# Tuning a nanobody against a DUF86 domain-containing protein

The target is a DUF86 domain-containing protein from Pseudomonadota: MRLDVYQEETAQIARYQSEVLADARKKLASGEALSRLEQNGVLHALQVLVEYAIGKAKHLLKAAGQEIPISAYDTFVSLAAIEQIQSEQLDDWNRAVGLRNRIVHDYMNIRMNVVLELVRDKQYYFIVEFLLRPITQTK

The starting nanobody, numbered sequentially along its chain: EVKLVESGGGLVQPGGSLRLSCAASGSLSSFYVVGWYRQTPGKQRDLVADIFAAGWTEYGDSVKGRFTISRDNTKNTVYLQMNSLKPEDTAVYYCYGEKTVRLSYWGQGTQVTVSS

A model of the two together, with the target as the first chain:
């Protein structure tokens, strides 16, 4: 698949999931409780955003001729090393990967109030920005 | 160290326009989101507008359709065009940028007063 087609698909997913999370933020701001279905929609949106970010980081490393690490965290470390993300953001990426791992592997123990506060405070925005960023490093 | 400096505030009559500028001393592109908050005495800061590095924008409900945020990375400057100003828009306007979830930078603020 061509990188420009891949980037357009990635951006579409980022916009879609960001809108799901924006709808959740509106409900939270109005004081409404989210149903169990809506809470699962929030968890799914966050998982998809992080998984697409890991995938994009791997595509960027491959395009730059870099080896692709086994772990998602090391993938972002390598991406920072070639200056395609800010090294100051690595703690944010580590927390995002950690959240995704909890959603996948420890679902029954997720502290939903913490997740909803993260969404209310827009703490996923850096992930959306990364996904929307064009792949233009060939210049 | 990055500094954000606002300018363009002032006194304007209702229905008038102002353009705020926020100049960054470092690279504006290092922020994943930049924007504007405003604060009236005795109240919390309210979101006015923000813009992602990728161009996506968000506006506070009370300013939608009247205010426009933009950025010029070559000049390291964020702009807020404010049209159809109302007395309720009177506030100190703060420029901000976020580099990480826990690291944000704020300007010192510029006063906007909308008064007949």

All structures and binding changes here are computed predictions, not measurements.

## Trial 1: W56Y

Is it true that the W56Y variant and the starting design bind about equally? No, the variant is predicted to bind far better, and it becomes the current lead.

The binder's W56, in CDR2, rests against target R15 and L132, and tyrosine keeps the same partners. The contacts therefore do not explain the gain, though a smaller ring may settle more easily between them.

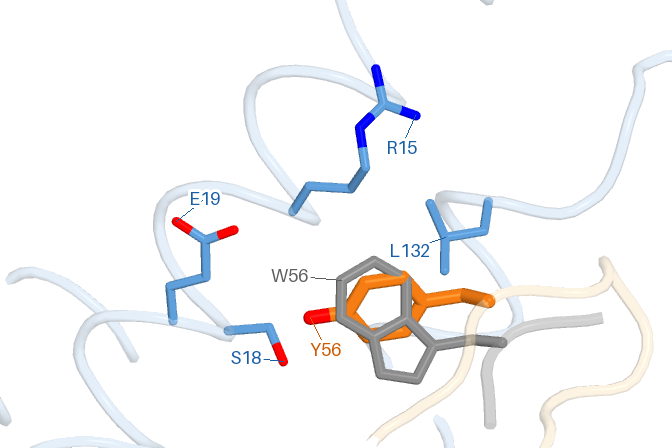
W56Y near target R15 and L132, with the old side chain in gray, the new one in orange and target residues in blue. The close-ups each come from a single predicted structure, whose polar contacts are dashed; the text follows the consensus of the predictions, so the two can differ.

## Trial 2: Y32K, D50M and A53Y

Together, are Y32K, D50M and A53Y enhancing, neutral or detrimental? They are predicted to be strongly detrimental, and the lead stays.

In the lead, binder Y32 in CDR1 lies against target Y125, F126 and E129. In CDR2, D50 forms a salt bridge with target K122 and a hydrogen bond to Y125, while A53 touches E129. The variant cannot be placed reliably on the target. Losing a ring, removing a charge or crowding a small site could each be responsible.

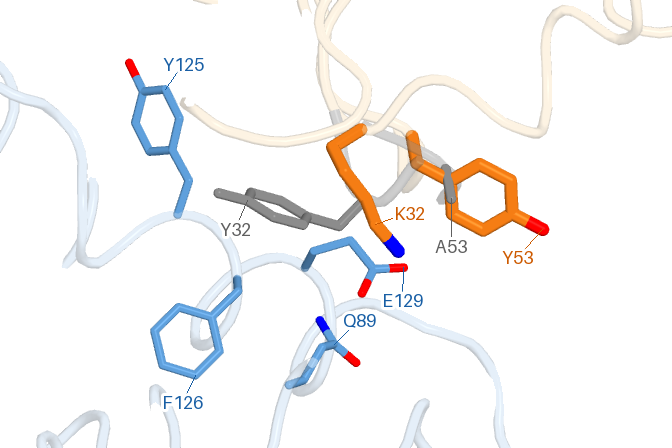
Y32K and A53Y with target Q89, Y125, F126 and E129.

## Trial 3: V101L

What does V101L do to affinity? Predicted affinity falls sharply, so the mutation is dropped.

The binder's V101, in CDR3, nestles against target D92, Q123 and F126, and its backbone hydrogen-bonds to D92. With leucine, no dependable binding arrangement emerges. Both side chains are hydrophobic, which suggests that this site selects for shape and that leucine reaches too far.

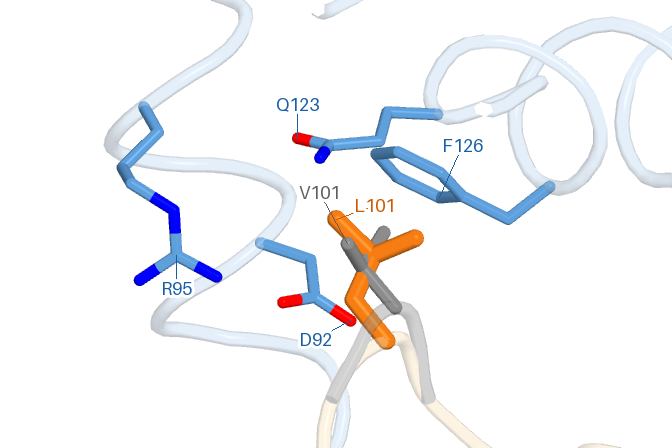
V101L among target D92, R95, Q123 and F126.

## Trial 4: F52L

Do the F52L variant and the current lead bind about equally? No, the variant is predicted to bind far better and takes over, carrying Y56 with it.

Like phenylalanine, leucine at this CDR2 position sits against target Y125, V128 and E129. Around it, binder Y56 now reaches target Y125, and binder E58 trades its hydrogen bond to Y125 for a salt bridge with K122. Binder Y37 loses a hydrogen bond to K122. The smaller side chain may let CDR2 seat better on the target helix.

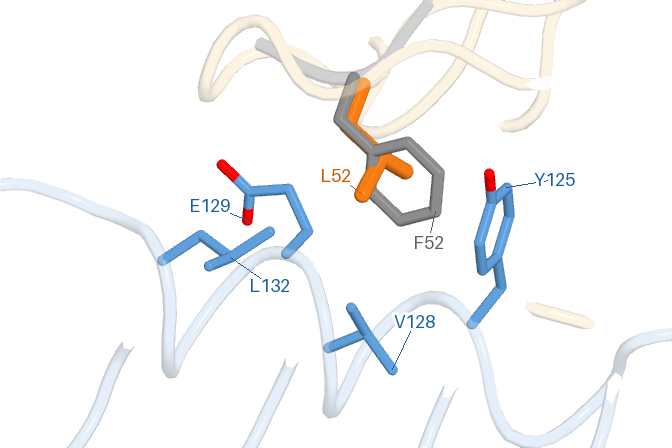
F52L beside target Y125, V128, E129 and L132.

## Trial 5: S30G, Y32K and R102E

Would you class S30G, Y32K and R102E together as helpful, neutral or harmful? The prediction is very harmful, and none is kept.

Binder S30 only grazes target Q86, and binder R102 sits near the like-charged target R95, so glutamate there looks attractive on paper. But Y32K again takes the ring away from target Y125 and F126. The variant's placement is uncertain, and the mutations cannot be judged separately.

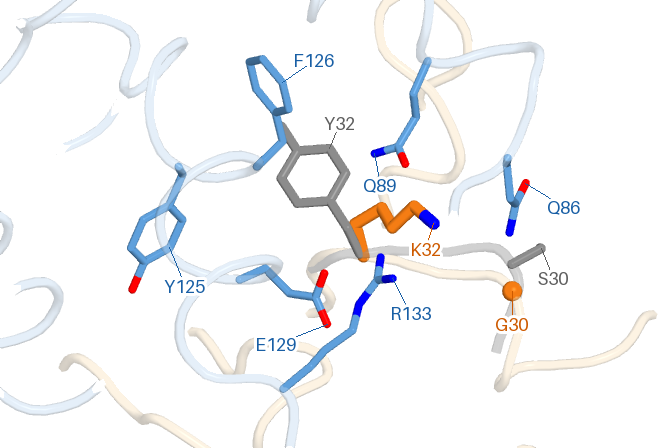
Y32K and S30G, laid onto the earlier design's pose, near target Q86, Y125, F126 and E129.

## Trial 6: T100S

How does T100S affect affinity? It has no discernible predicted effect, and the lead keeps threonine.

Either residue at this CDR3 position leans on target E88 and Q89. Threonine's extra methyl group apparently adds little against these polar neighbors.

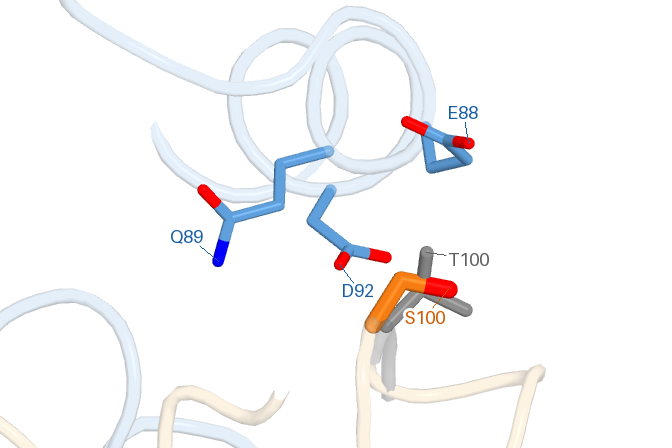
T100S next to target E88, Q89 and D92.

## Trial 7: S29Y, S30R and Y32F

Does a variant with S29Y, S30R and Y32F bind about as well as the lead? No, it is predicted to bind far worse and is set aside.

In CDR1, the new Y29 brushes target Q86, R30 hydrogen-bonds to Q86, and F32 keeps the tyrosine's partners. Meanwhile, binder D50 and Y56 lose touch with target Y125, though binder E58 regains its hydrogen bond there. New contacts at the edge may come at the expense of the center, or the missing hydroxyl at position 32 may matter.

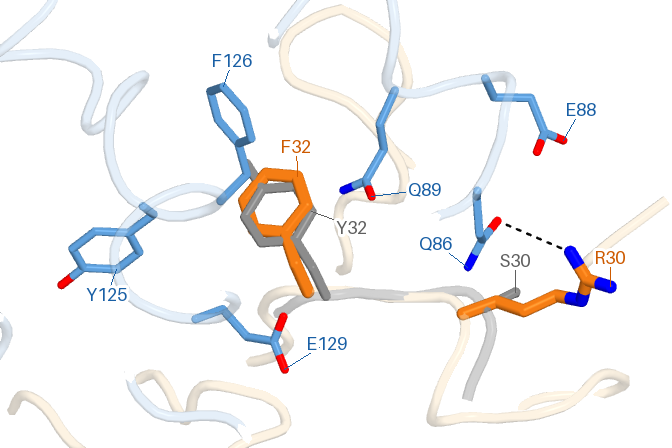
Y32F and S30R with target Q86, Y125, F126 and E129.

## Trial 8: Y32F, V101N and R102E

Is the combination of Y32F, V101N and R102E enhancing, neutral or detrimental? It is markedly detrimental in the prediction, so the lead stands.

Binder F32 retains its neighbors. N101 keeps the backbone hydrogen bond to target D92 and adds a bond to the backbone of Q123, but no longer touches F126. E102 removes the like-charge pairing yet scarcely reaches target R95. Binder Y56 also slips off target R15 and Y125. Giving up hydrophobic contact with F126 is one plausible cost among several.

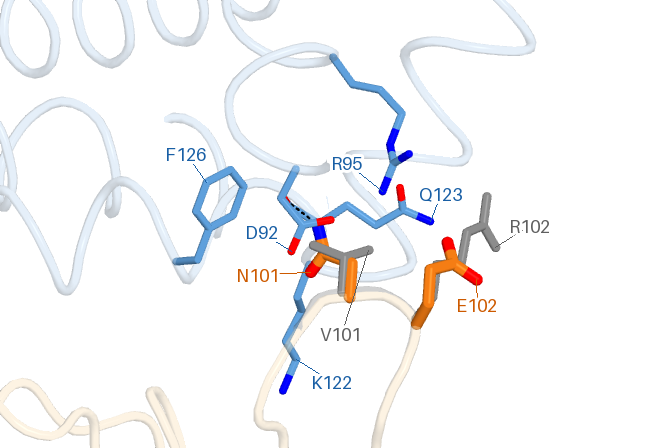
V101N and R102E near target D92, R95, Q123 and F126.

## Trial 9: V33T

What happens to affinity with V33T? It is predicted to decrease, and valine stays.

This CDR1 residue touches target Y125 both before and after, and binder D61 gains a contact with target K26. Threonine has nearly valine's shape but swaps a methyl for a hydroxyl, so the aromatic ring probably prefers a nonpolar neighbor here.

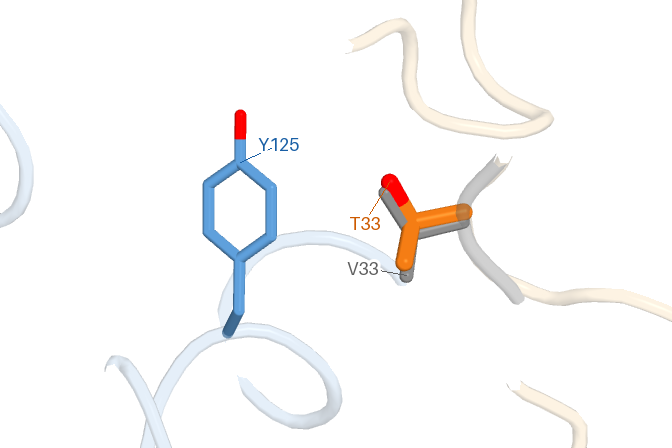
V33T against target Y125.

## Trial 10: Y32R

Are the Y32R variant and the lead about equal in binding? No, the variant is predicted to be far weaker and is not carried forward.

Arginine might seem a good partner for target E129, but it replaces the binder's ring against Y125 and F126, and the complex can no longer be modelled with confidence. This single mutation shows that position 32 is sensitive. A flexible, charged chain is probably a poor match for that aromatic patch, consistent with both Y32K variants.

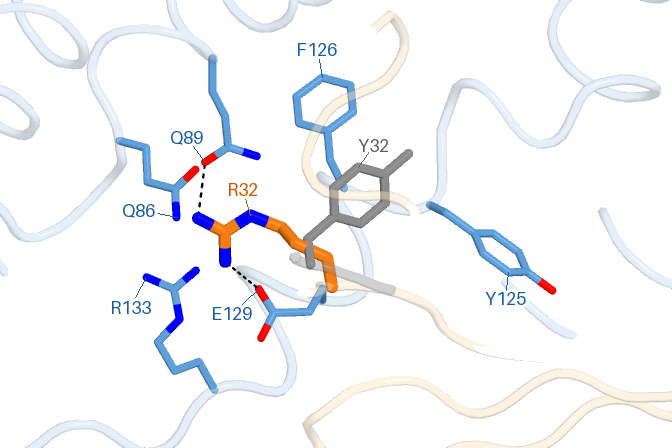
Y32R near target Q89, Y125, F126 and E129.

## Trial 11: S30E, Y56R and V101G

Do S30E, Y56R and V101G together enhance binding, leave it alone or harm it? They are predicted to harm it severely, and the lead is unchanged.

The variant finds no trustworthy position on the target. Going by the lead's structure, binder E30 adds a charge near target Q86, R56 brings a positive charge toward target R15, and G101 removes the side chain that meets F126. Repulsion and an emptied site are both possible causes.

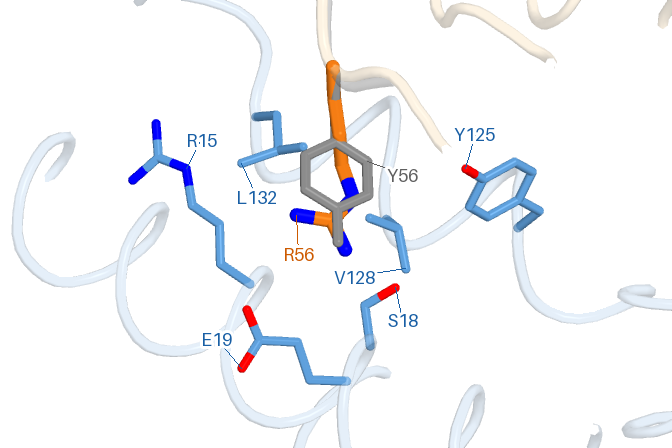
Y56R, laid onto the earlier design's pose, near target R15, Y125 and L132.

## Trial 12: L52F, A53N and Y56D

How does affinity respond to L52F, A53N and Y56D? It drops steeply in the prediction, so all are discarded.

The new CDR2 contacts look appealing: F52 extends to target L132, N53 hydrogen-bonds to E129, and D56 forms a salt bridge with R15. However, binder D50 and position 56 both lose contact with target Y125. Restoring phenylalanine also undoes an earlier large gain, which may account for some of the loss. Added polar bonds do not guarantee a better design.

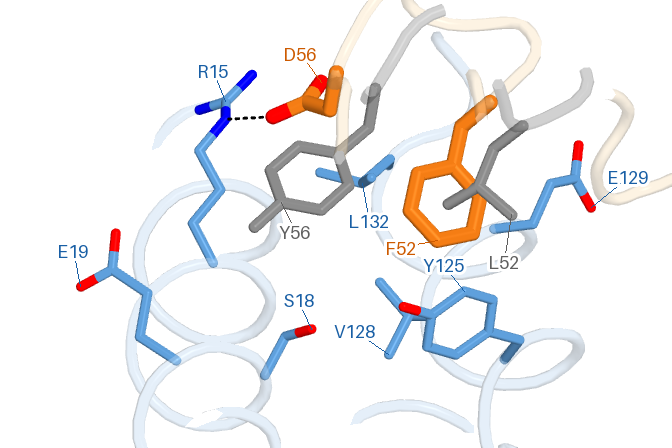
L52F and Y56D with target R15, Y125, V128, E129 and L132.

## Trial 13: K99N

Does the K99N variant bind about as well as the lead? No, it is predicted to bind far worse, and lysine is retained.

Binder K99 makes only glancing contact with target Q89, yet with asparagine the binding arrangement becomes unreliable. Contacts do not explain this. Lysine may help shape CDR3, or its charge may suit the acidic target surface around E88 and D92.

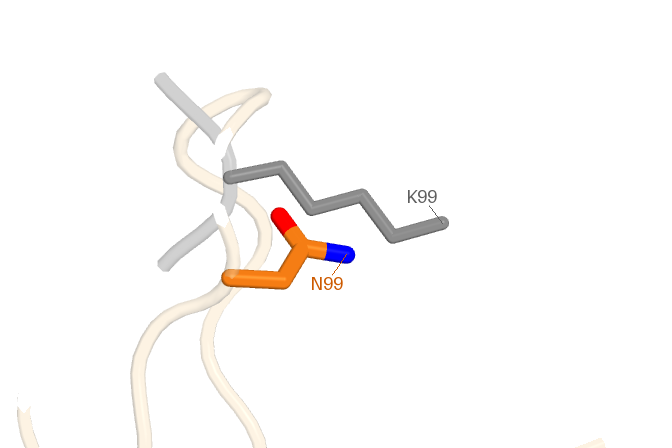
K99N, with no target residue close enough to be drawn.

## Trial 14: F31L, Y56L and E98K

Are F31L, Y56L and E98K together enhancing, neutral or detrimental? They are predicted to be enhancing, and the variant becomes the current lead.

Binder positions 31 in CDR1 and 98 in CDR3 have no steady target contact before or after. L56 keeps target L132, a natural hydrophobic partner, but lets go of R15 and Y125. Binder E58 hydrogen-bonds to target Y125 while D50 loses that contact, an exchange also seen in poorer variants. The gain could come from packing, loop shape or charge, and no single mutation can be credited.

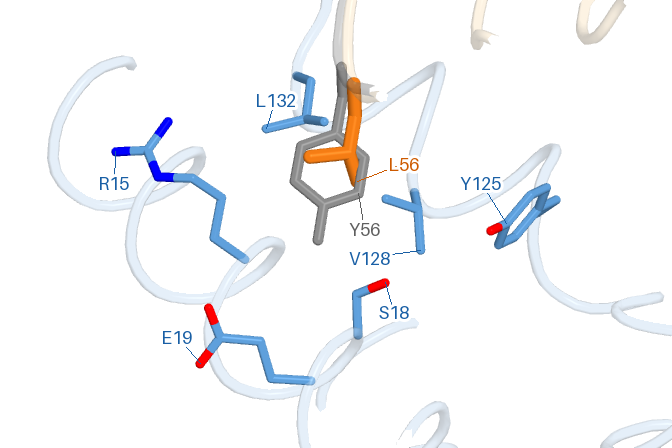
Y56L near target R15, Y125, V128 and L132.

## Trial 15: S30T

What effect does S30T have on affinity? None is apparent in the prediction, so serine remains.

In this lead, binder S30 hydrogen-bonds to target Q86 through its backbone. Threonine does the same, as expected of a bond that does not use the side chain.

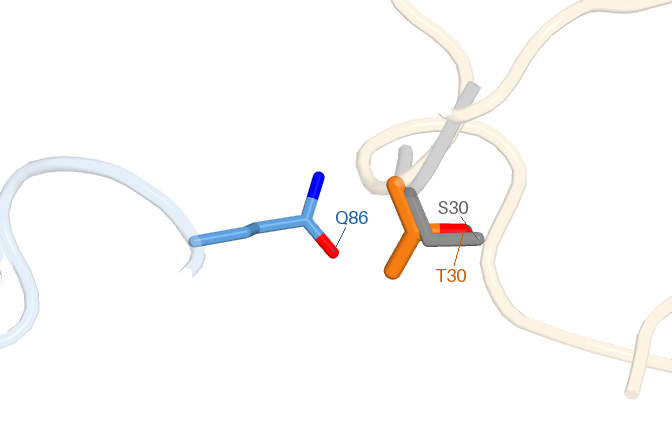
S30T beside target Q86.

## The resulting design

The best design is the trial 14 variant, which differs from the start by F31L, F52L, W56L and E98K. Its interface is modelled with confidence, and it is predicted to bind far better than the starting nanobody.

Its sequence is: EVKLVESGGGLVQPGGSLRLSCAASGSLSSLYVVGWYRQTPGKQRDLVADILAAGLTEYGDSVKGRFTISRDNTKNTVYLQMNSLKPEDTAVYYCYGKKTVRLSYWGQGTQVTVSS

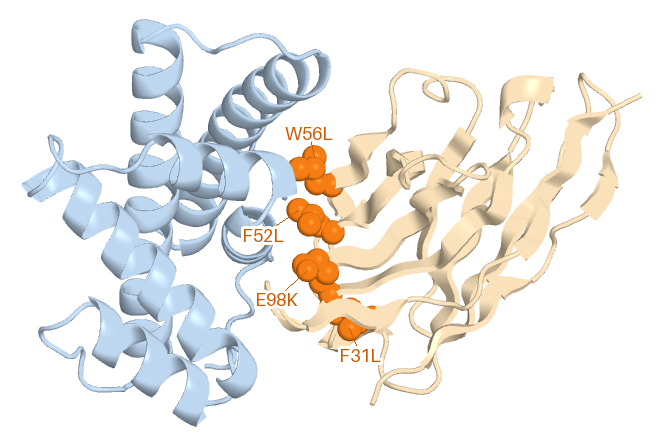
The final complex, with the target in pale blue, the binder in pale orange and side chains that differ from the start as orange spheres.

## What this target wants from a binder

The predictions favor close, largely nonpolar packing on the target helix bearing Y125, F126, V128, E129 and L132. On the binder, that means tyrosine at 32, valine at 33 and leucine rather than phenylalanine at 52. Position 56 does better with tyrosine than tryptophan, and leucine serves in the best combination. Compact valine suits position 101, touching target F126 while its backbone bonds to D92.

Around this core, the best design keeps acidic binder residues facing basic target ones: D50 with K122, and E58 with R25 and K122. Small alanines remain at 53 and 54, although neither was tested alone. Binder positions 30 and 100 accept serine or threonine, while K99 is worth preserving despite its slight contact.

The predictions disfavor a positive charge at binder position 32, a hydroxyl at 33, the longer leucine at 101 and asparagine at 99. Charged residues at 56 and phenylalanine at 32 appeared only in poor combinations, so they call for caution. Extra hydrogen bonds and salt bridges did not rescue variants that also disturbed the packing around target Y125 and F126.